Designing a minibinder against a DUF177 domain protein

A leucine stands on a helix of the target, a hydrophobic side chain in a site otherwise rich in glutamates and aspartates. The target was a DUF177 domain-containing protein from Campylobacterota, possibly a single domain of it, and the binder was an 81-residue minibinder. All structures and effects on binding described here came from computer prediction, not from laboratory experiments.

The target sequence was: MNISFNRIGKLIQDFEIDSGDASMKGTLELSRRDSVMMNAHLSGKLELPCDVCAEPFDIMLDEDVRILLYNGIYNGSDSEYDIVEVEDSMINMDELMHSEIELIKSDYHRCETCKTKEERN

The starting binder sequence was: NVKAALIKIYNLAETFSGKEQEEIKKLVALMKIAAKKGDKEELKKAVDILLEILKEYKKPKSRRFKRLRSNLEILKEMLQQ

Co-folded model of the target and the binder:
Amino acid sequence: MNISFNRIGKLIQDFEIDSGDASMKGTLELSRRDSVMMNAHLSGKLELPCDVCAEPFDIMLDEDVRILLYNGIYNGSDSEYDIVEVEDSMINMDELMHSEIELIKSDYHRCETCKTKEERN
Amino acid sequence: NVKAALIKIYNLAETFSGKEQEEIKKLVALMKIAAKKGDKEELKKAVDILLEILKEYKKPKSRRFKRLRSNLEILKEMLQQ
């Protein structure tokens, strides 16, 4: 799903996208001339390998996502939020969702078996 | 384990965008060099330097910066044992 940056007007734009067992739903709202604020909620399930034993297991997704989307090269340093630069005035929502999932995969995840072992050892 | 924690930090650096990605990837590359040498003390120093540099980024609502700091703190604790 691609949304033109220039279509984000005075009205909040709703979106919903799915990838596997995960869903991201939210809004796009013009923040400044070259920026759009994305407010979304990431929900569902994600299968990934345990970082201790490598066995696949499921984690539950339940996170609020706030990203400032900038049309072009962002040279500022004063945003409180994550910044994502978009190309060609197009917001690729599927790539955004993929990036947010990769961010969650970057956390250190332990399956229940390995959590129990660490407590004993 | 230390290796798993390092891989998480490497992957997390790829989730940044634009200029921030370039800056974060350069910092993480220094840590990666120390890790490849197998030098635990050099890796500890690299982690401490990264944590100090990250204090200069005022991004209280950034999930990427918060997670990077958290992963570095986890790695720091692993290296102290």
């Amino acid at each position: 799903m691609n949304i033109s940056f220039n279509r984000i007007g005075k009205l909040i734009q709703d979106f919903e996208i799915d990838s596997g067992d995960a869903s991201m739903k939210g809004t796009l709202e013009l923040s400044r001339r070259d920026s759009v604020m994305m407010n979304a909620h990431l929900s569902g399930k994600l299968e990934l390998p345990c970082d201790v034993c490598a066995e696949p297991f499921d984690i539950m997704l339940d996170e609020d996502v706030r990203i400032l989307l900038y049309n072009g090269i962002y040279n500022g340093s004063d945003s409180e939020y994550d910044i994502v630069e978009v190309e060609d005035s197009m917001i690729n929502m599927d790539e955004l969702m993929h990036s947010e999932i990769e961010l969650i995969k970057s956390d250190y995840h332990r399956c229940e078996t390995c959590k129990t072992k660490e407590e004993r050892n | 384990n230390v290796k798993a924690a390092l891989i998480k930090i490497y992957n997390l650096a790829e989730t940044f965008s634009g200029k921030e990605q370039e800056e974060i990837k350069k910092l993480v590359a220094l840590m990666k060099i120390a890790a490849k040498k197998g030098d635990k003390e050099e890796l500890k120093k690299a982690v401490d330097i990264l944590l100090e540099i990250l204090k200069e980024y005022k991004k209280p609502k950034s999930r990427r910066f918060k997670r990077l700091r958290s992963n570095l703190e986890i790695l720091k604790e692993m290296l102290q044992q």

That leucine, L103, lay against L12 and T15 of the binder's first helix and R63, R64 and R67 of its fourth. The arginines also formed salt bridges with acidic target residues, while binder residues 59 to 62 ran alongside the target loop from S79 to D82. Each candidate carried one change to the binder and was compared with the parent sequence, meaning the best design up to that point.

The first candidate, K61N, had weaker predicted binding. The binder's lysine had rested against target E80 and Y81, with a hydrogen bond between its backbone and that of E80. Asparagine kept the backbone bond and the Y81 contact and made a further hydrogen bond to E80, but no longer packed against it. A long, positive side chain probably suited this glutamate better. Farther away, binder S17 lost its hydrogen bond to the backbone of target E85.

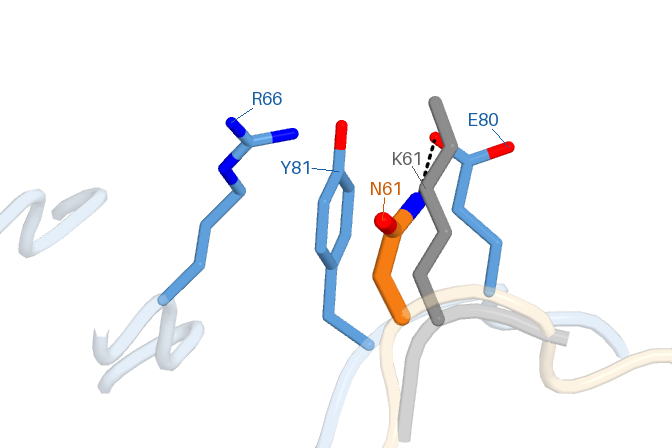
K61N beside target E80 and Y81, with the old side chain in gray, the new one in orange and target residues in blue. These views use one predicted model apiece and draw its polar contacts as dashes; the text follows the consensus of the predictions, so the two can differ.

With R67W, predicted binding was much weaker. The arginine had formed salt bridges with target E63 and D107 while lying against L103. The tryptophan design could not be placed on the target with confidence, so its contacts could not be read. A bulky, uncharged ring was presumably a poor fit between acidic side chains.

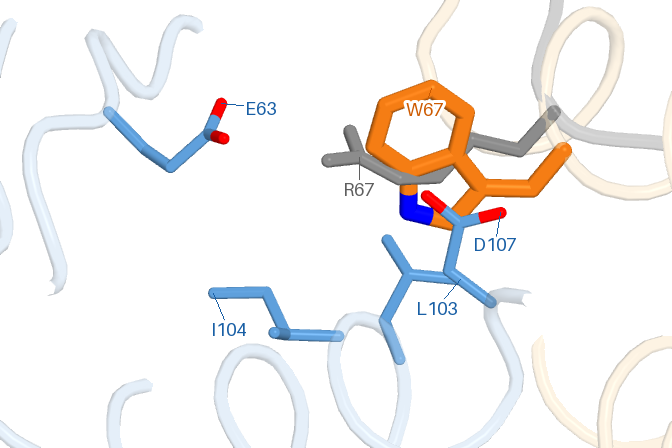
R67W with target E63, L103, I104 and D107.

R64H also made predicted binding much weaker. Binder R64 had paired with target D82 and E100, hydrogen bonded to S99, bonded through its backbone to D82 and touched L103. Histidine retained only the L103 contact, and binder S17 and K59 lost hydrogen bonds as well. Shorter and mostly neutral, histidine seemed unable to tie the target's loop and helix together as arginine had, and small gains near target D107 and Y108 did not compensate.

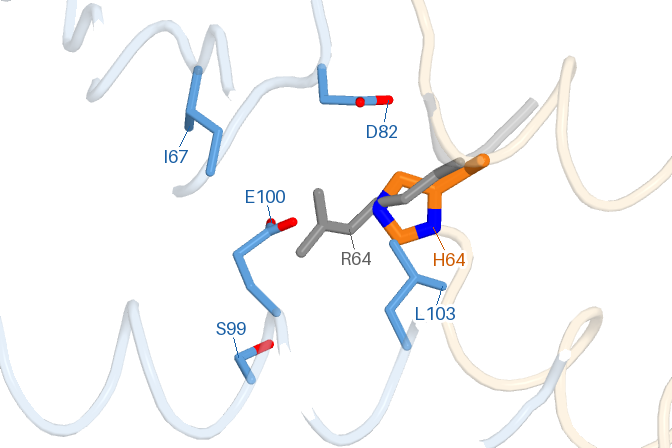
R64H with target D82, S99, E100 and L103.

The change R67V weakened predicted binding. Valine sat against target L103, S106 and D107, but the arginine's salt bridges to E63 and D107 were gone. Together with the tryptophan result, this suggested that hydrophobic contact was no substitute for a long, positive side chain here.

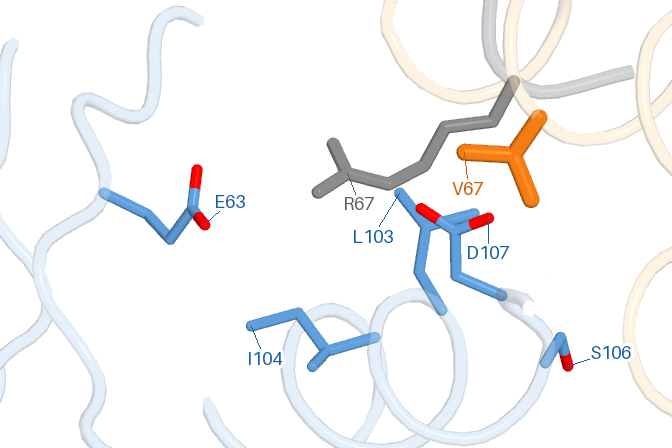
R67V with target E63, L103, S106 and D107.

For R63V, the prediction was much weaker binding. Binder R63 had reached target E63 and E100 with its charge and L103 with its stem. Valine kept only the backbone hydrogen bond to target D82, and binder K59 let go of the Y81 backbone. The lost contacts need not have been the cause: valine branches close to the backbone, which may have been awkward at the start of the binder's fourth helix.

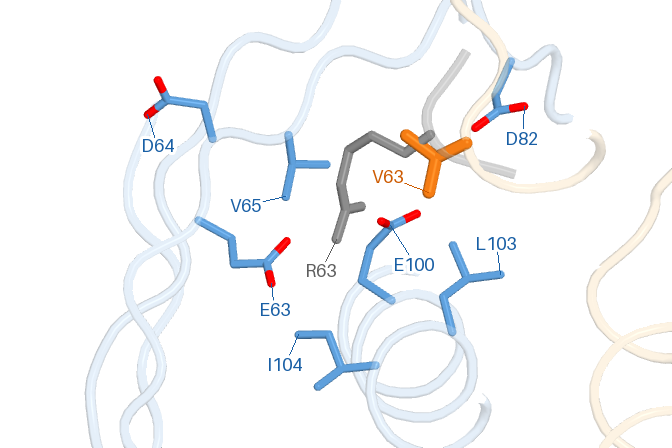
R63V with target E63, D82, E100 and L103.

S62V gave much weaker predicted binding. The serine had made a backbone-to-backbone hydrogen bond with target E80 and another hydrogen bond to D82. No reliable arrangement of the complex emerged with valine. Losing a small hydroxyl-bearing side chain next to an aspartate, just where the binder's loop entered a helix, was a plausible reason.

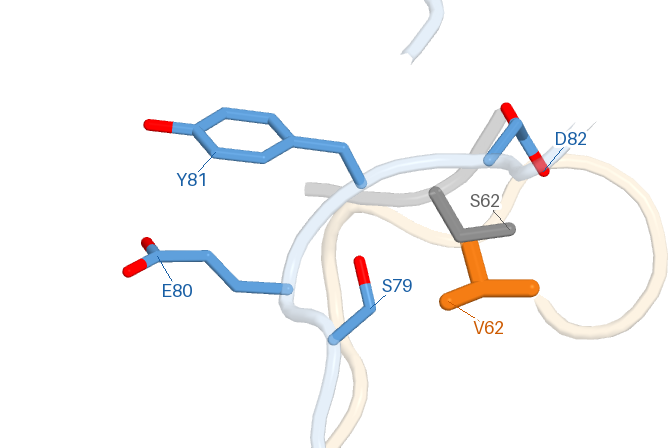
S62V with target E80, Y81 and D82.

After G18N, predicted binding was far weaker. The glycine, in a binder loop, had only grazed target E85, and asparagine merely brushed Y74, I83 and E85. Binder K59 again lost its bond to target Y81. These contacts explained little, though the loop may have depended on backbone angles that glycine adopts most easily.

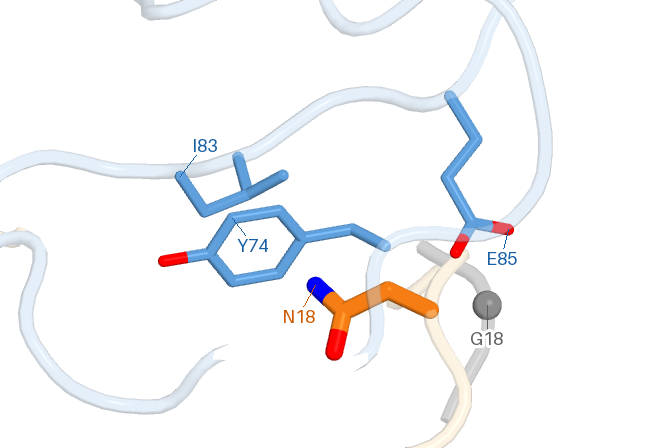
G18N with target Y74, I83 and E85.

The charge reversal K8E led to much weaker predicted binding. The lysine had formed a salt bridge with target D51 and hydrogen bonds to the backbone of K105 and D107. Glutamate occupied the same place but lost those interactions and brought a negative charge close to D51. Repulsion, along with the inability to donate hydrogen bonds to backbone oxygens, was the likely cause. None of the changes so far was kept.

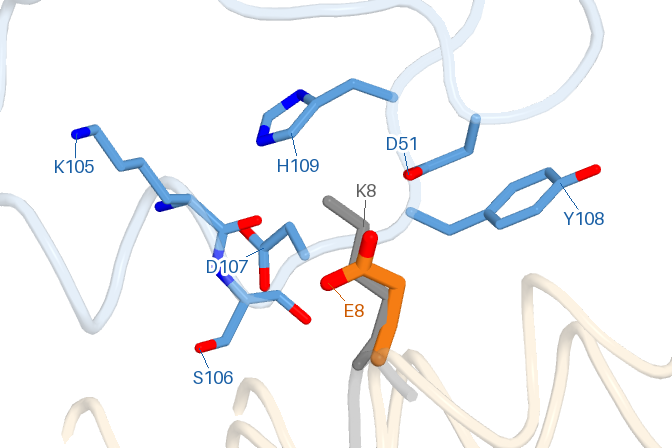
K8E with target D51, K105, S106 and D107.

With A4I, predicted binding was stronger. Alanine, near the start of the binder's first helix, had scarcely reached target D51. Isoleucine packed against both D51 and Y108, and binder K8 now touched Y108 too. The larger hydrophobic side chain apparently filled unused space beside the tyrosine ring. A4I was carried forward in the new parent sequence.

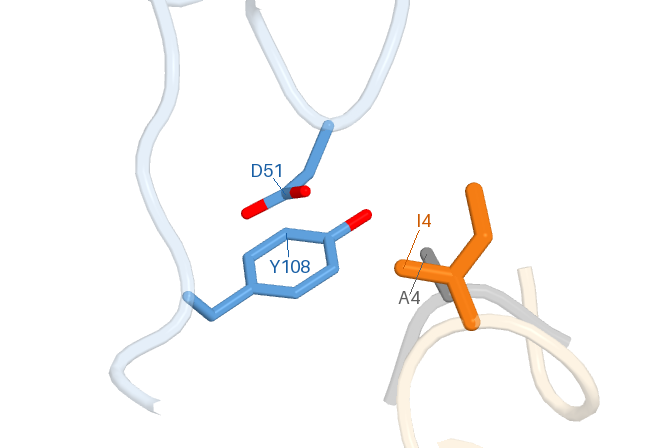
A4I with target D51 and Y108.

On this parent, K59N made predicted binding much weaker. Like the lysine, asparagine hydrogen bonded to the backbone of target S79 and Y81, and it added contact with S79, so its own interactions did not explain the result. The losses lay elsewhere: binder P60 and S62 lost contacts with target E80, and binder S17 left V84, although binder R63 gained a salt bridge with D82. The shorter side chain may have kept its bonds only by pulling the loop out of position.

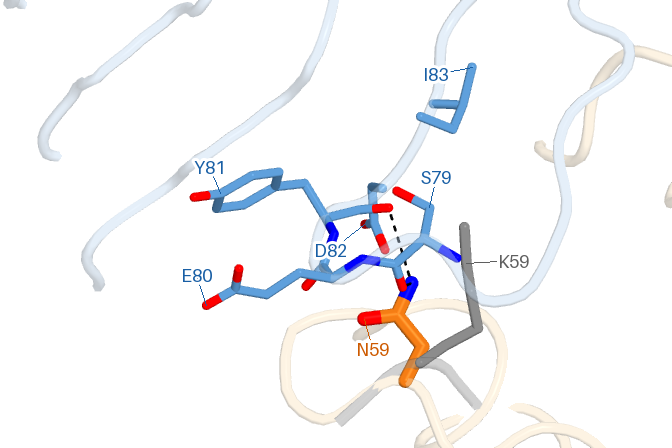
K59N with target S79, E80, Y81 and D82.

F65L was predicted to bind much more weakly. The phenylalanine had been only marginally in touch with target D82, and leucine made no consistent contact with the target. Binder S17 and S62 lost their packing against target V84 and D82, respectively. Direct contacts could hardly account for so large an effect, and the ring may instead have supported the binder's own fold.

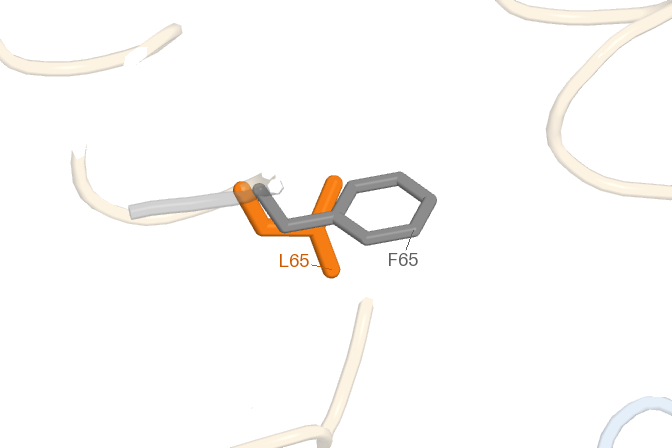
F65L, with no target residue near enough to be drawn.

The R63H candidate showed weaker predicted binding. In this parent, the arginine lay against target E63, V65 and L103 and paired with E63 and E100. Histidine, like valine, preserved only the backbone bond to target D82, and binder K59 again lost its bond to Y81. The penalty was milder than valine's, perhaps because histidine is polar and does not branch so near the backbone.

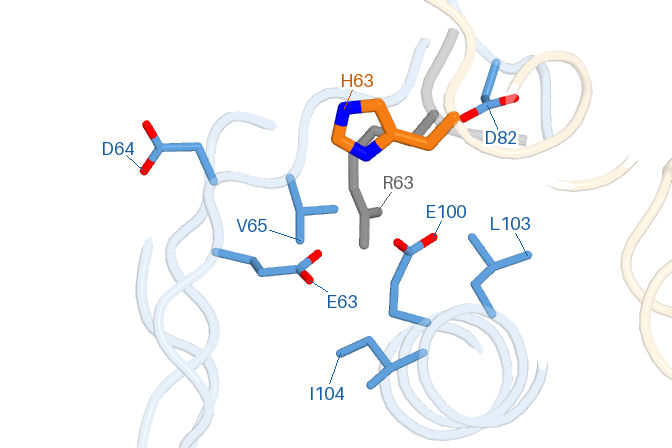
R63H with target E63, V65, D82, E100 and L103.

L12Y left predicted binding much weaker. The leucine had rested against target S106, and tyrosine touched L103 as well. Binder N71 gained a hydrogen bond to target D107, but binder K8, S62 and R63 lost packing against target Y108, D82 and E63, respectively. The ring was probably too large for the gap and unsettled the surrounding interface.

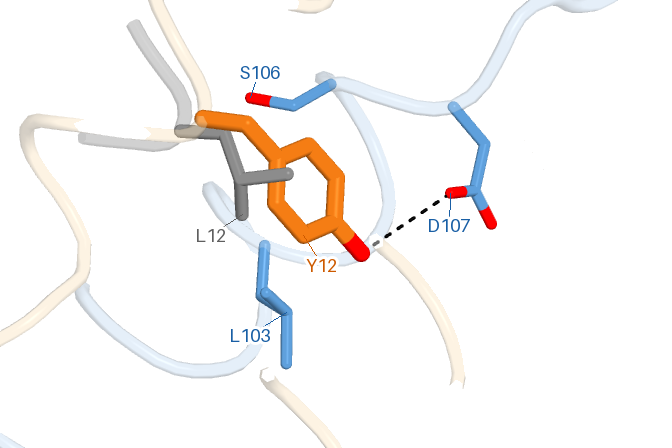
L12Y with target L103, S106 and D107.

Predicted binding with K59F was much weaker. Phenylalanine lay against target S77, D78 and S79, but could not replace the lysine's hydrogen bonds to the backbone of S79 and Y81. Binder S17 lost its hold on target V84 and E85, and binder P60 left E80. With asparagine also faring badly, the position appeared to need length as well as a hydrogen bond donor.

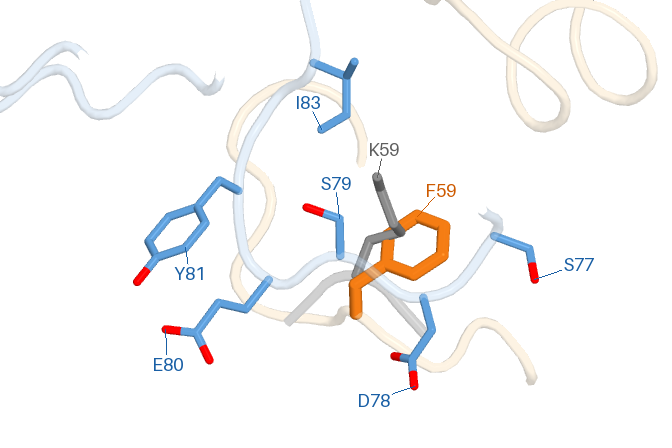
K59F with target S77, D78, S79 and Y81.

For L12F, predicted binding was much weaker too. Like tyrosine, phenylalanine added target L103 to the leucine's contact with S106. Binder N71 gained hydrogen bonds to target D107 and Y108, while binder K8, S17 and K59 lost contacts with target Y108, V84 and Y81, respectively. Since the ring fared poorly with or without a hydroxyl, its bulk was the likelier problem.

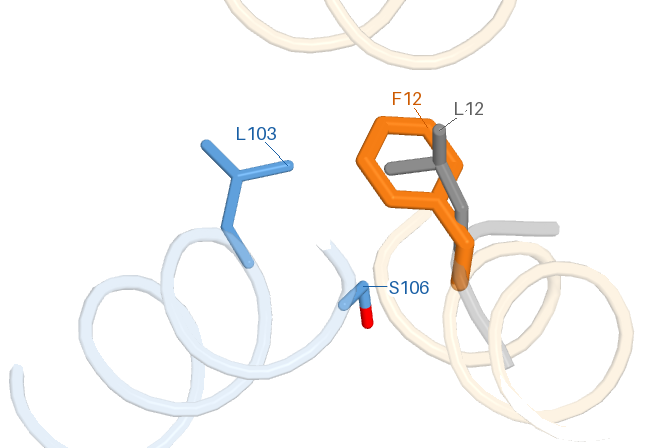
L12F with target L103 and S106.

R63Q left predicted binding essentially unchanged. Glutamine gave up the salt bridges to target E63 and E100 and the arginine's packing, keeping only the backbone bond to D82. Its contacts were thus the same as those of valine and histidine, but nothing was lost elsewhere. The salt bridges therefore appeared dispensable, provided that a flexible, polar side chain left the neighboring structure undisturbed. With no gain, the parent sequence kept its arginine.

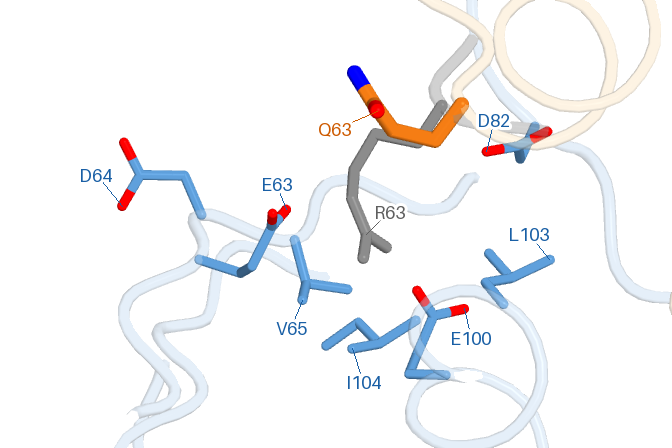
R63Q with target E63, V65, D82, E100 and L103.

I4L produced stronger predicted binding. Leucine touched the same target residues as isoleucine, D51 and Y108, and the only other difference was that binder S62 no longer packed against target D82. The contacts did not explain the gain. Leucine may have fitted the tyrosine more comfortably, and it generally favors a helix more than isoleucine does. It was carried forward in the parent sequence.

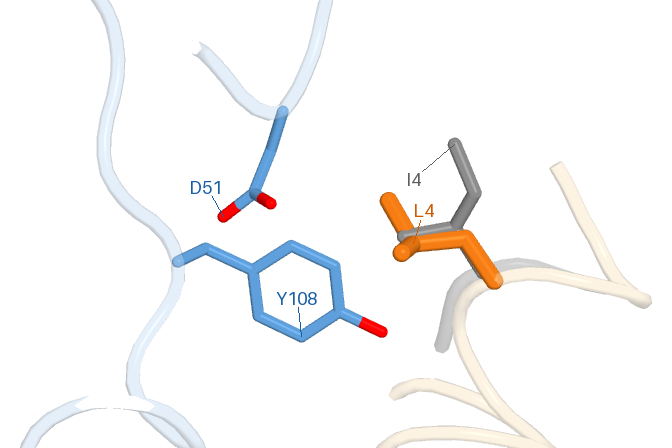
I4L with target D51 and Y108.

K59N was then tried on the parent carrying L4, and predicted binding was much weaker. This time the binder shifted on the target, and asparagine bonded to the backbone of target I83 instead of S79 and Y81. Binder L4 and K8 lost contact with target Y108, and binder E20 came close to the like charge of target E85. New contacts from binder T15 and G18 did not offset this. The shift supported the inference that lysine helped hold the binder in register, and the change was dropped.

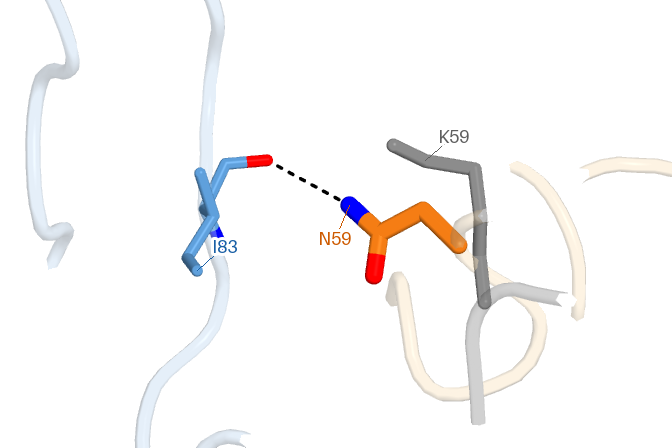
K59N near target I83, with the old binder laid onto the new pose.

The best design overall was the one produced by I4L, which differed from the start only by A4L. Its interface was modelled with confidence, and its predicted binding was much stronger than that of the starting binder.

Its sequence was: NVKLALIKIYNLAETFSGKEQEEIKKLVALMKIAAKKGDKEELKKAVDILLEILKEYKKPKSRRFKRLRSNLEILKEMLQQ

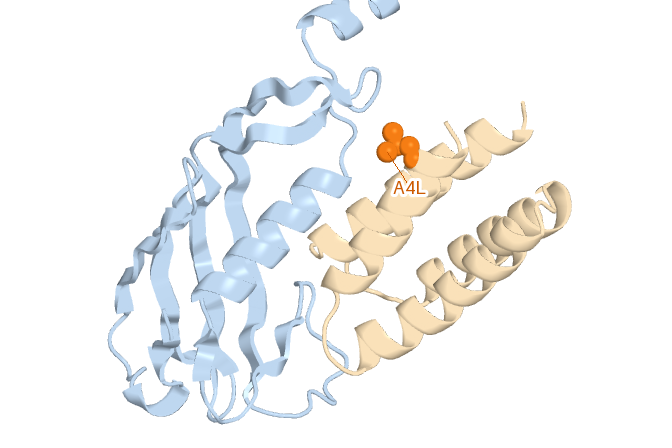
The whole final complex, with the target in pale blue, the binder in pale orange and the changed side chain, L4, as orange spheres.

Against this target, the predictions favored long, positive binder side chains at the acidic parts of the site: K8 at target D51, R64 at D82 and E100, R67 at E63 and D107, and K61 at E80. Along the target's loop they favored binder K59, reaching the backbone of S79 and Y81, and a small, polar S62 beside D82. Binder position 63 was more forgiving, accepting glutamine about as well as arginine, though not valine or histidine. The gains came from a larger aliphatic side chain at binder position 4, against target D51 and Y108, with leucine the best of those tried.

The predictions argued against a negative charge at binder position 8, aromatic rings at 12, 59 or 67, and shortening the lysines and arginines at 59, 61, 64 and 67. They also favored leaving binder G18 and F65 in place, although neither had much contact with the target.